The target is the aryl-sulfate sulfotransferase of Acetobacteraceae bacterium, or possibly one domain of it.

Target sequence: MPFSKKKGGNASHLQKRSLSISGHATSIALEKEFWDILESAAQRKKIALSKFISNIDSHQREGRPLTSTLRLKALEEAFLSANKHTSLGKYES

Starting nanobody, numbered sequentially rather than by an antibody scheme: QVQLQESGGGLVQAGGSLRLSCAASGNTSSIFAMGWYRQAPGKEREFVAAIDYGGDAVYADSVKGRFTISRDNAKNTVYLQMNSLKPEDTAVYYCASDFGRYWGQGTQVTVSS

Backbone model:
Amino acid sequence: MPFSKKKGGNASHLQKRSLSISGHATSIALEKEFWDILESAAQRKKIALSKFISNIDSHQREGRPLTSTLRLKALEEAFLSANKHTSLGKYES
Amino acid sequence: QVQLQESGGGLVQAGGSLRLSCAASGNTSSIFAMGWYRQAPGKEREFVAAIDYGGDAVYADSVKGRFTISRDNAKNTVYLQMNSLKPEDTAVYYCASDFGRYWGQGTQVTVSS
């Protein structure tokens, strides 16, 4: 198996949410780790998660699927946020 | 309980290439993502690149198009291929897992002009 194992099959990693994105109900499936990161980022920017995701969607690159873009943004946010703390791993406490 | 060991650092001329490796050992099945940071003397540590368990990769703007991060899940190893190296890339490069939970000791990269 890869670096991470989750209970169940491949789909058991994913949490599905229905969000209003740019006026459309959109179903998005992401790993819990990515949802947690996106929620934290939205809270830091003091905006609703759906608004944060709408902003990301409106700036999508090269026609990439929204879920792929969200994973990249979440991955980037987590590593940049970890770098801001001397001891790193602040998100783990 | 994850140990990270970097290798592949060294001295290289500007325009050259170098490949860093970060081998993970211990409870590696719990790793969700791995990445690289770097710190030059007198500067704050900066993010370089990261890759998740599914192969998604992100890069700092300063290295996009020149650096490629990849992983070999069977070997629990992440690679940083660094091309078109510049003196500004001189730094100690640190491997980190799961958003900074575990760190390697660092490997020195020196790019001479």
């Amino acid at each position: 198996m890869p670096f991470s194992k989750k209970k169940g099959g491949n789909a058991s990693h994913l949490q599905k949410r229905s969000l209003s994105i740019s006026g459309h109900a959109t179903s998005i499936a992401l790993e819990k780790e990515f949802w947690d990161i996106l929620e934290s980022a939205a809270q830091r920017k003091k905006i609703a998660l759906s608004k944060f995701i709408s902003n990301i969607d409106s700036h999508q690159r090269e026609g990439r699927p929204l879920t792929s873009t969200l994973r990249l943004k979440a991955l980037e946010e987590a590593f940049l946020s970890a770098n801001k703390h001397t001891s790193l791993g602040k998100y783990e406490s | 309980q994850v140990q990270l060991q970097e290798s592949g650092g060294g001295l290289v001329q500007a325009g050259g290439s170098l490949r860093l490796s970060c081998a993970a050992s211990g409870n590696t099945s719990s790793i969700f993502a791995m990445g690289w940071y770097r710190q030059a003397p007198g500067k704050e540590r900066e993010f370089v690149a990261a890759i998740d368990y599914g192969g998604d990769a992100v890069y700092a703007d300063s290295v996009k198009g020149r650096f490629t991060i990849s992983r070999d899940n069977a070997k629990n190893t992440v690679y940083l291929q660094m091309n078109s190296l510049k003196p500004e890339d001189t730094a100690v490069y640190y491997c980190a897992s799961d958003f900074g939970r575990y760190w390697g000791q660092g490997t020195q990269v020196t790019v001479s002009s």

Every structure and every change in binding you will meet here is a prediction, and none has been measured.

## Mutant 1: A33G

We begin with A33G, which brings a loss in predicted affinity. A33, in the binder's CDR1, rests its methyl group against the target's F79. Glycine removes that methyl, and the mutant has no reliable placement on the target. Presumably even this small hydrophobic contact matters, though glycine may also loosen the backbone. The starting design remains the current lead.

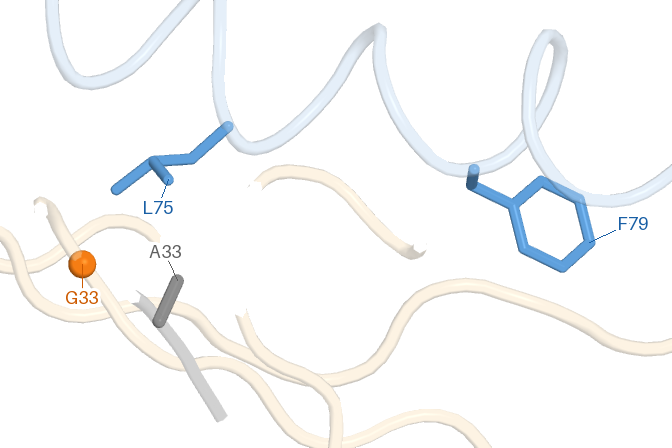
A33G beside the target's L75 and F79, with the old side chain in gray, the new one in orange and the target's residues in blue. Only one of the repeated predictions is pictured each time, with dashes for its possible hydrogen bonds; the discussion ignores those that don't recur across predictions.

## Mutant 2: I31N/V58N

Adding I31N/V58N should make binding much weaker. I31, in CDR1, lies against the target's F3 and makes backbone hydrogen bonds with F3 and S4. V58, in CDR2, sits on the target's L72, L75 and E76. With asparagine at both, the complex becomes uncertain. Polar amides are plausibly poor partners for these largely hydrophobic surfaces, but we cannot divide the blame. We keep neither replacement.

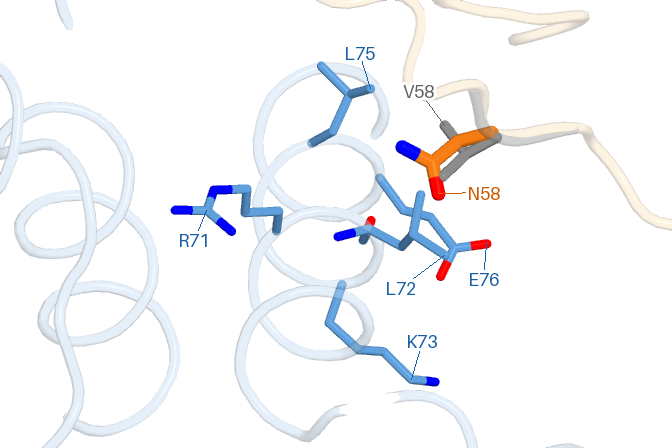
V58N laid onto the earlier design's pose, near the target's L72, L75 and E76.

## Mutant 3: A57W/R101Y

For binding to the target, A57W/R101Y is predicted to be very harmful. A57, in CDR2, only grazes the target's L72, and R101, in CDR3, has no lasting contact. The mutant yields no trustworthy pose, and those sparse contacts don't explain why. The bulky tryptophan might disturb CDR2, but that is a guess. The current lead stands.

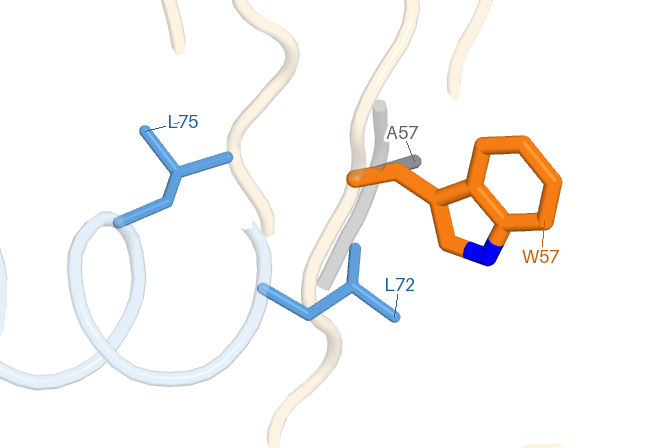
A57W laid onto the earlier design's pose, near the target's L72 and L75.

## Mutant 4: D56G

Relative to the current lead, D56G is likely to benefit binding. D56, in CDR2, presses against the target's L72, whereas the glycine just brushes L72 and L75. Elsewhere, the binder's framework residue R45 gains a hydrogen bond to the backbone of the target's N83.

Why would less contact help? A carboxylate beside a leucine gives up some water and gets no polar partner in return, so removing it may relieve that cost. Glycine may also suit the turn of the loop. This mutant becomes the current lead.

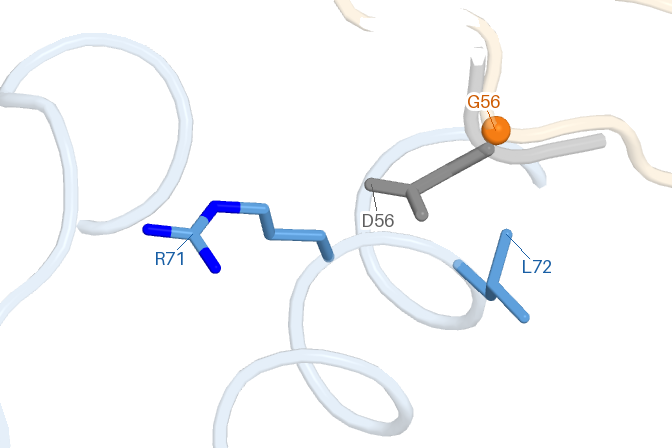
D56G beside the target's R71 and L72.

## Mutant 5: V58L/Y59D

Computed against the current lead, V58L/Y59D is strongly negative for binding. In CDR2, V58 covers the target's L72, L75 and E76, while Y59 just reaches E76. After the replacements, no binding pose is dependable. Leucine stays hydrophobic but may be the wrong shape, and aspartate brings a negative charge near a glutamate. Either could be responsible, and we drop both.

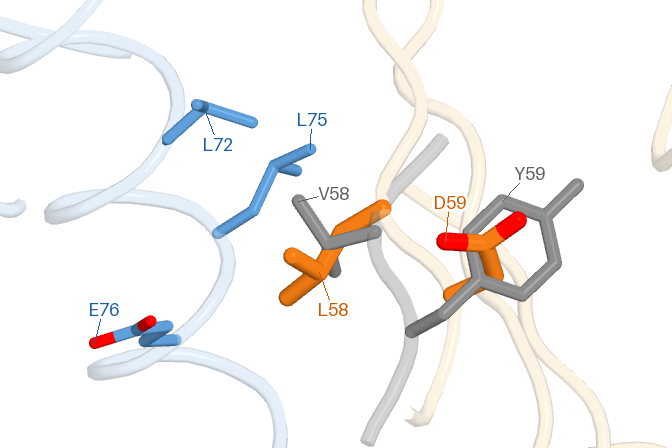
V58L/Y59D near the target's L72, L75 and E76.

## Mutant 6: S30F

With S30F, predicted affinity falls. S30, in CDR1, has no stable contact with the target, and phenylalanine manages only a glancing one with the target's K6. The likely lesson is that a large hydrophobic ring needs somewhere to bury itself, and this one finds little. We keep the serine.

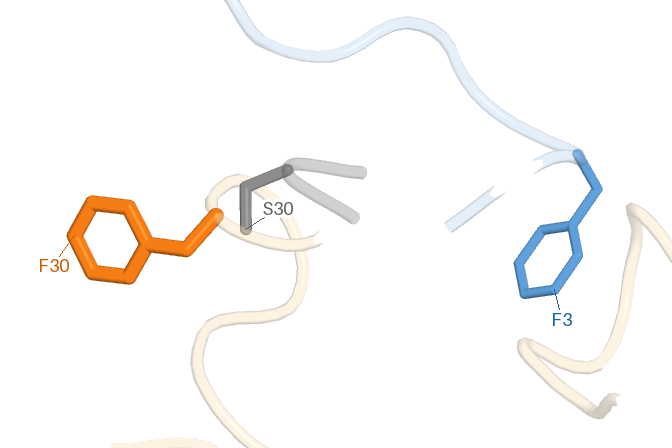
S30F shown with the target's F3.

## Mutant 7: T28I/D52Y

Adding T28I/D52Y should tighten binding. In CDR1, T28 skims the target's P2, F3 and S4, and isoleucine skims only P2. In CDR2, D52 lies against the target's F34 and L75, and tyrosine keeps those contacts while extending to the target's R71. The binder's Y53 also picks up a hydrogen bond to the target's N10.

An aromatic ring seems a better neighbor than a carboxylate for phenylalanine and leucine, and it can lie along an arginine. That makes Y52 the tempting explanation, but the replacements are not tested apart. Both enter the current lead.

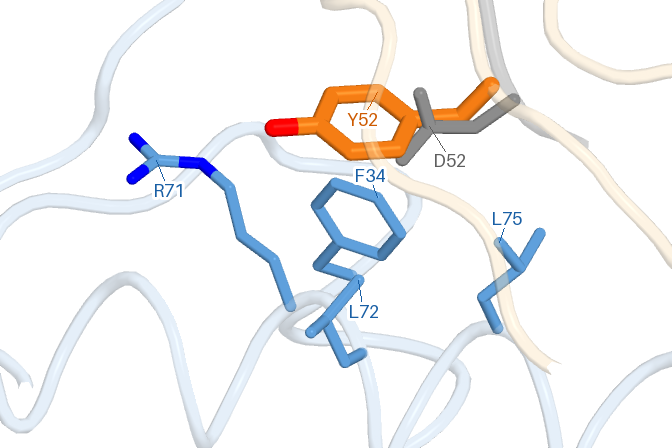
D52Y among the target's F34, R71, L72 and L75.

## Mutant 8: I31L

For binding, I31L is predicted to be inconsequential. The CDR1 side chain trades its contact with the target's F3 for one with P2, and the binder's Y53 loses both its packing and its hydrogen bond with the target's N10. These contacts near the target's N-terminus appear to be negotiable. We stay with isoleucine.

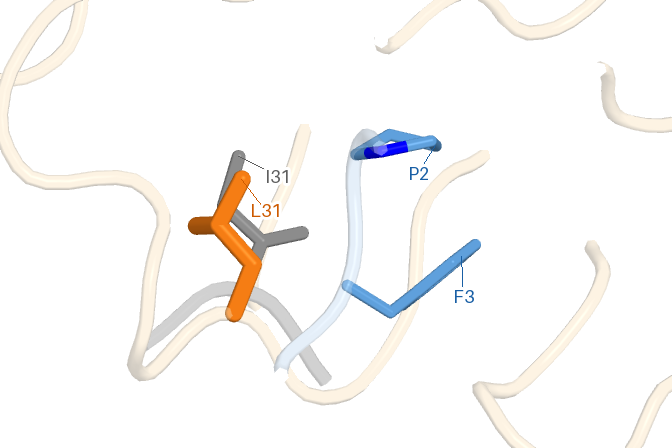
I31L beside the target's P2 and F3.

## Mutant 9: A50L/Y52G

A50L/Y52G is likely to be far worse for binding than the current lead. A50, in CDR2, nestles against the target's L75 and F79, and leucine meets F34 instead. Y52 spans the target's F34, R71 and L75, and glycine keeps only a faint touch on L75.

The binder now adopts a different pose. We may have crowded a tight spot while emptying the space next door, although their separate costs are unknown. Neither replacement is kept.

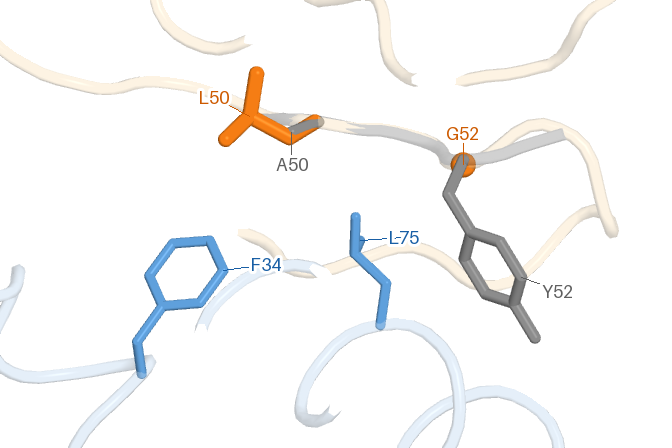
Y52G/A50L near the target's F34 and L75, with the old binder laid onto the new pose.

## Mutant 10: D98F/F99T

Computed against the current lead, D98F/F99T is positive for binding. Watch the aromatic ring move within CDR3. Beforehand, D98 has no persistent contact, and F99 lies against the target's I37, A78 and F79. Afterward, F98 settles against the target's E33, I37 and A78, while T99 lightly touches I37 and A82.

The ring may fit this mostly hydrophobic patch better from position 98, and losing a negative charge near E33 may help too. The binder's Y53 lets go of the target's N10, again suggesting that this contact is dispensable. The credit belongs to the pair, and both join the current lead.

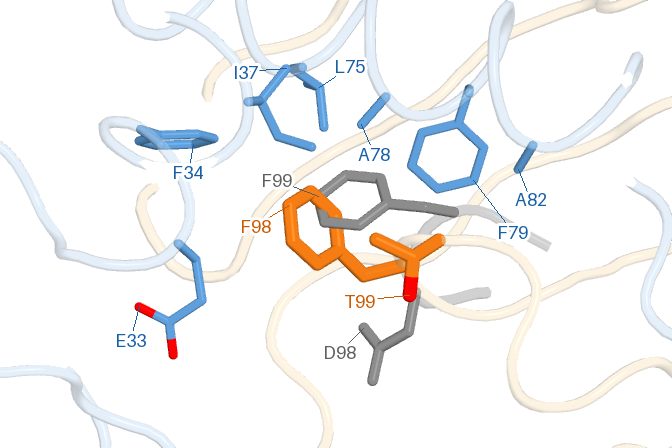
F99T/D98F among the target's E33, I37, A78, F79 and A82.

## Mutant 11: M34W/A50T

M34W/A50T produces a large loss in predicted affinity. M34, in CDR1, has only marginal contact with the target's F79, while A50 fits against L75 and F79. The mutant cannot be placed with confidence. Position 34 usually points into a nanobody's core, where tryptophan could strain the fold. Threonine, like leucine earlier, may be too large for position 50, though both come with a second replacement. The current lead is unchanged.

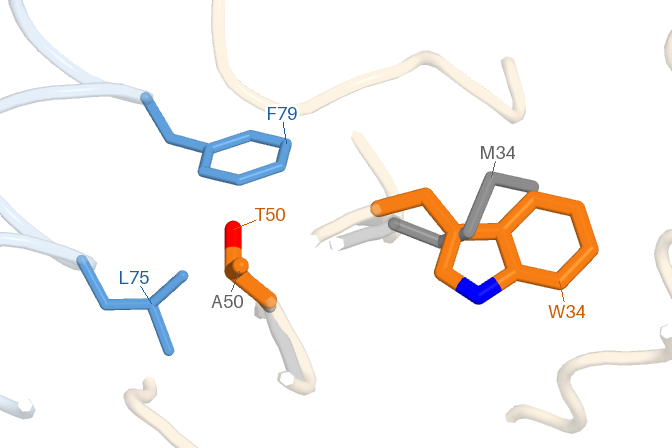
A50T/M34W laid onto the earlier design's pose, near the target's L75 and F79.

## Mutant 12: Y53P/V58T

Adding Y53P/V58T should weaken binding sharply. Y53, in CDR2, both leans on and hydrogen bonds to the target's E31. Proline does neither, and merely brushes the target's M1, S4 and K7. T58 retains valine's contacts with the target's L75 and E76 but loses L72.

The pose shifts, and the binder's N76 comes against the target's F3. Losing the polar anchor, constraining the loop and putting a hydroxyl beside leucines could each contribute. We discard the pair.

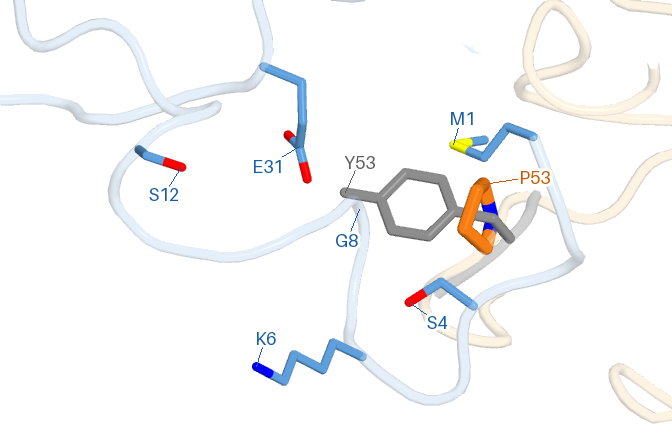
Y53P with the target's M1, S4, K6 and E31.

## Mutant 13: A33S/F98I

For binding, A33S/F98I is predicted to be very damaging. A33 meets the target's F79, and F98 meets E33, I37 and A78. With both replaced, no convincing pose remains. Serine puts a hydroxyl against a hydrophobic ring, and isoleucine lacks phenylalanine's reach and flat face. Together with A33G, this suggests that position 33 prefers alanine, but this mutant isolates neither cause. Both original residues stay.

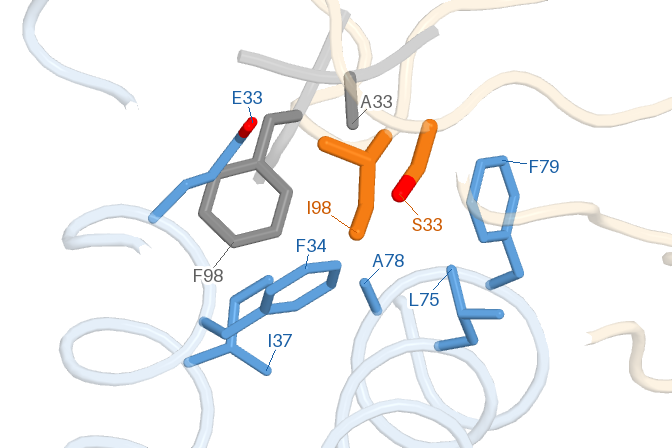
F98I/A33S among the target's E33, I37, A78 and F79.

## Mutant 14: Y59K

Relative to the current lead, Y59K is likely to be neutral for binding. Tyrosine and lysine alike only graze the target's E76. You might expect a salt bridge, but none appears, probably because this CDR2 position lies at the rim of the interface. We retain the tyrosine.

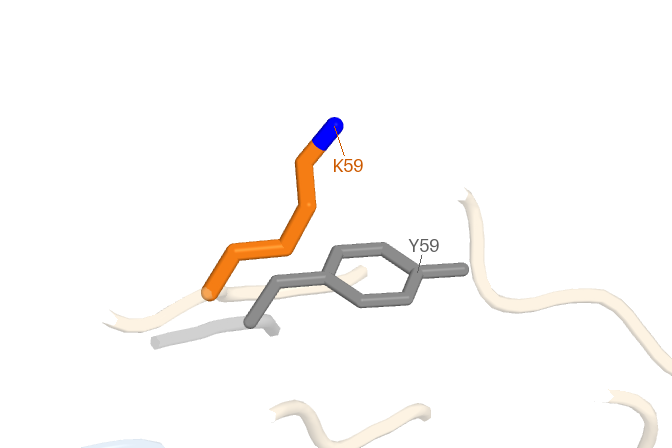
Y59K, with no target residue close enough to be drawn.

## Mutant 15: G54L/G56T

Computed against the current lead, G54L/G56T is strongly negative for binding. G54 has no regular contact with the target, and G56 just skirts its L72 and L75. The mutant's placement is unreliable. With so little contact to lose, we might suspect the shape of CDR2, since glycine allows turns that other residues resist. That would fit the predicted gain from D56G. Both glycines stay.

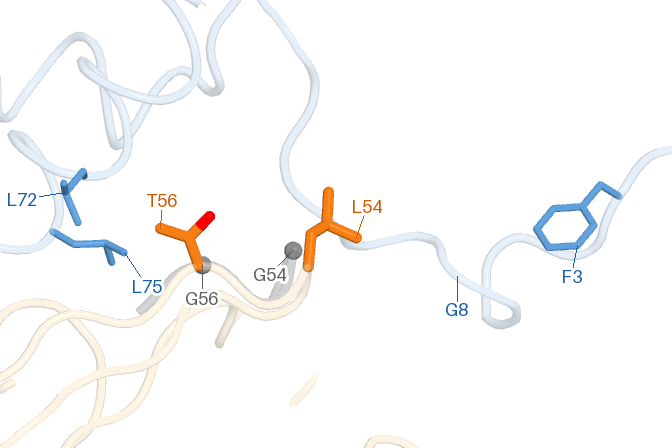
G56T/G54L with the target's F3, G8, L72 and L75.

## Mutant 16: I31V/Y59L

With I31V/Y59L, predicted affinity is about level. In the current lead, I31 no longer holds a consistent contact with the target, and valine restores one with the target's F3. Leucine at 59 gives up the light touch on the target's E76. The effects could cancel, but the earlier I31L and Y59K results suggest that both positions have some latitude. We adopt neither replacement.

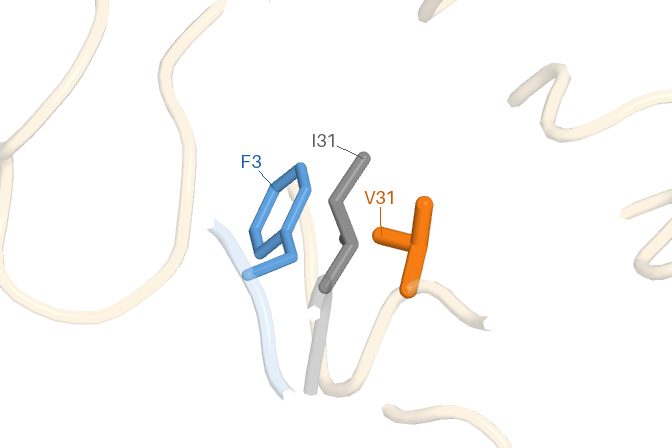
I31V beside the target's F3, with the old binder laid onto the new pose.

## What the target asks of a binder

The best design overall is mutant 10, carrying T28I/D52Y/D56G/D98F/F99T. It is predicted to bind far better than the starting nanobody, and its interface is modelled with confidence.

Final sequence: QVQLQESGGGLVQAGGSLRLSCAASGNISSIFAMGWYRQAPGKEREFVAAIYYGGGAVYADSVKGRFTISRDNAKNTVYLQMNSLKPEDTAVYYCASFTGRYWGQGTQVTVSS

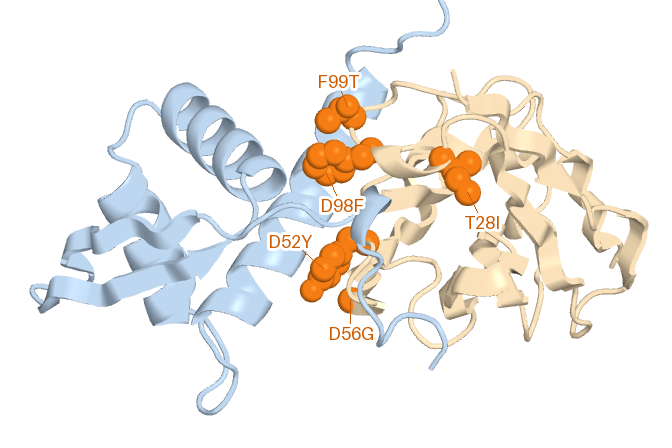
The whole final complex, with the target in pale blue, the binder in pale orange and the side chains that differ from the start as orange spheres.

The predictions favor covering the target's hydrophobic helical surface, around F34, I37, L72, L75, A78 and F79, with a mixture of rings and small side chains. The binder's Y52 spans the target's F34, R71 and L75, and its F98 covers E33, I37 and A78, with threonine alongside at 99. Alanine is favored at binder positions 33 and 50, against the target's F79, and valine at 58, against its L72 and L75. Glycines at 54 and 56 seem to suit the loop. Apart from those at 33 and 56, these preferences rest on paired replacements.

Around that center, the binder's Y53 hydrogen bonds to the target's E31, and its F32 lies against E31, E33 and F34. The binder's framework contributes too: Y37 hydrogen bonds to the backbone of the target's F79, R45 to N83 and T86, and F47 rests on F79 and L80. The binder's I51 and R71 meet the target's F3. Of this group, only Y53 is ever replaced, so the others are supported by modelled contacts alone.

The predictions argue against carboxylates facing the hydrophobic surface, extra bulk or polarity at the snug positions, disturbing the CDR2 turn, and rings with nothing to bury against, as at position 30. Binder position 31 appears to accept other aliphatic residues, and 59 accepts lysine or leucine, but neither offers a predicted gain.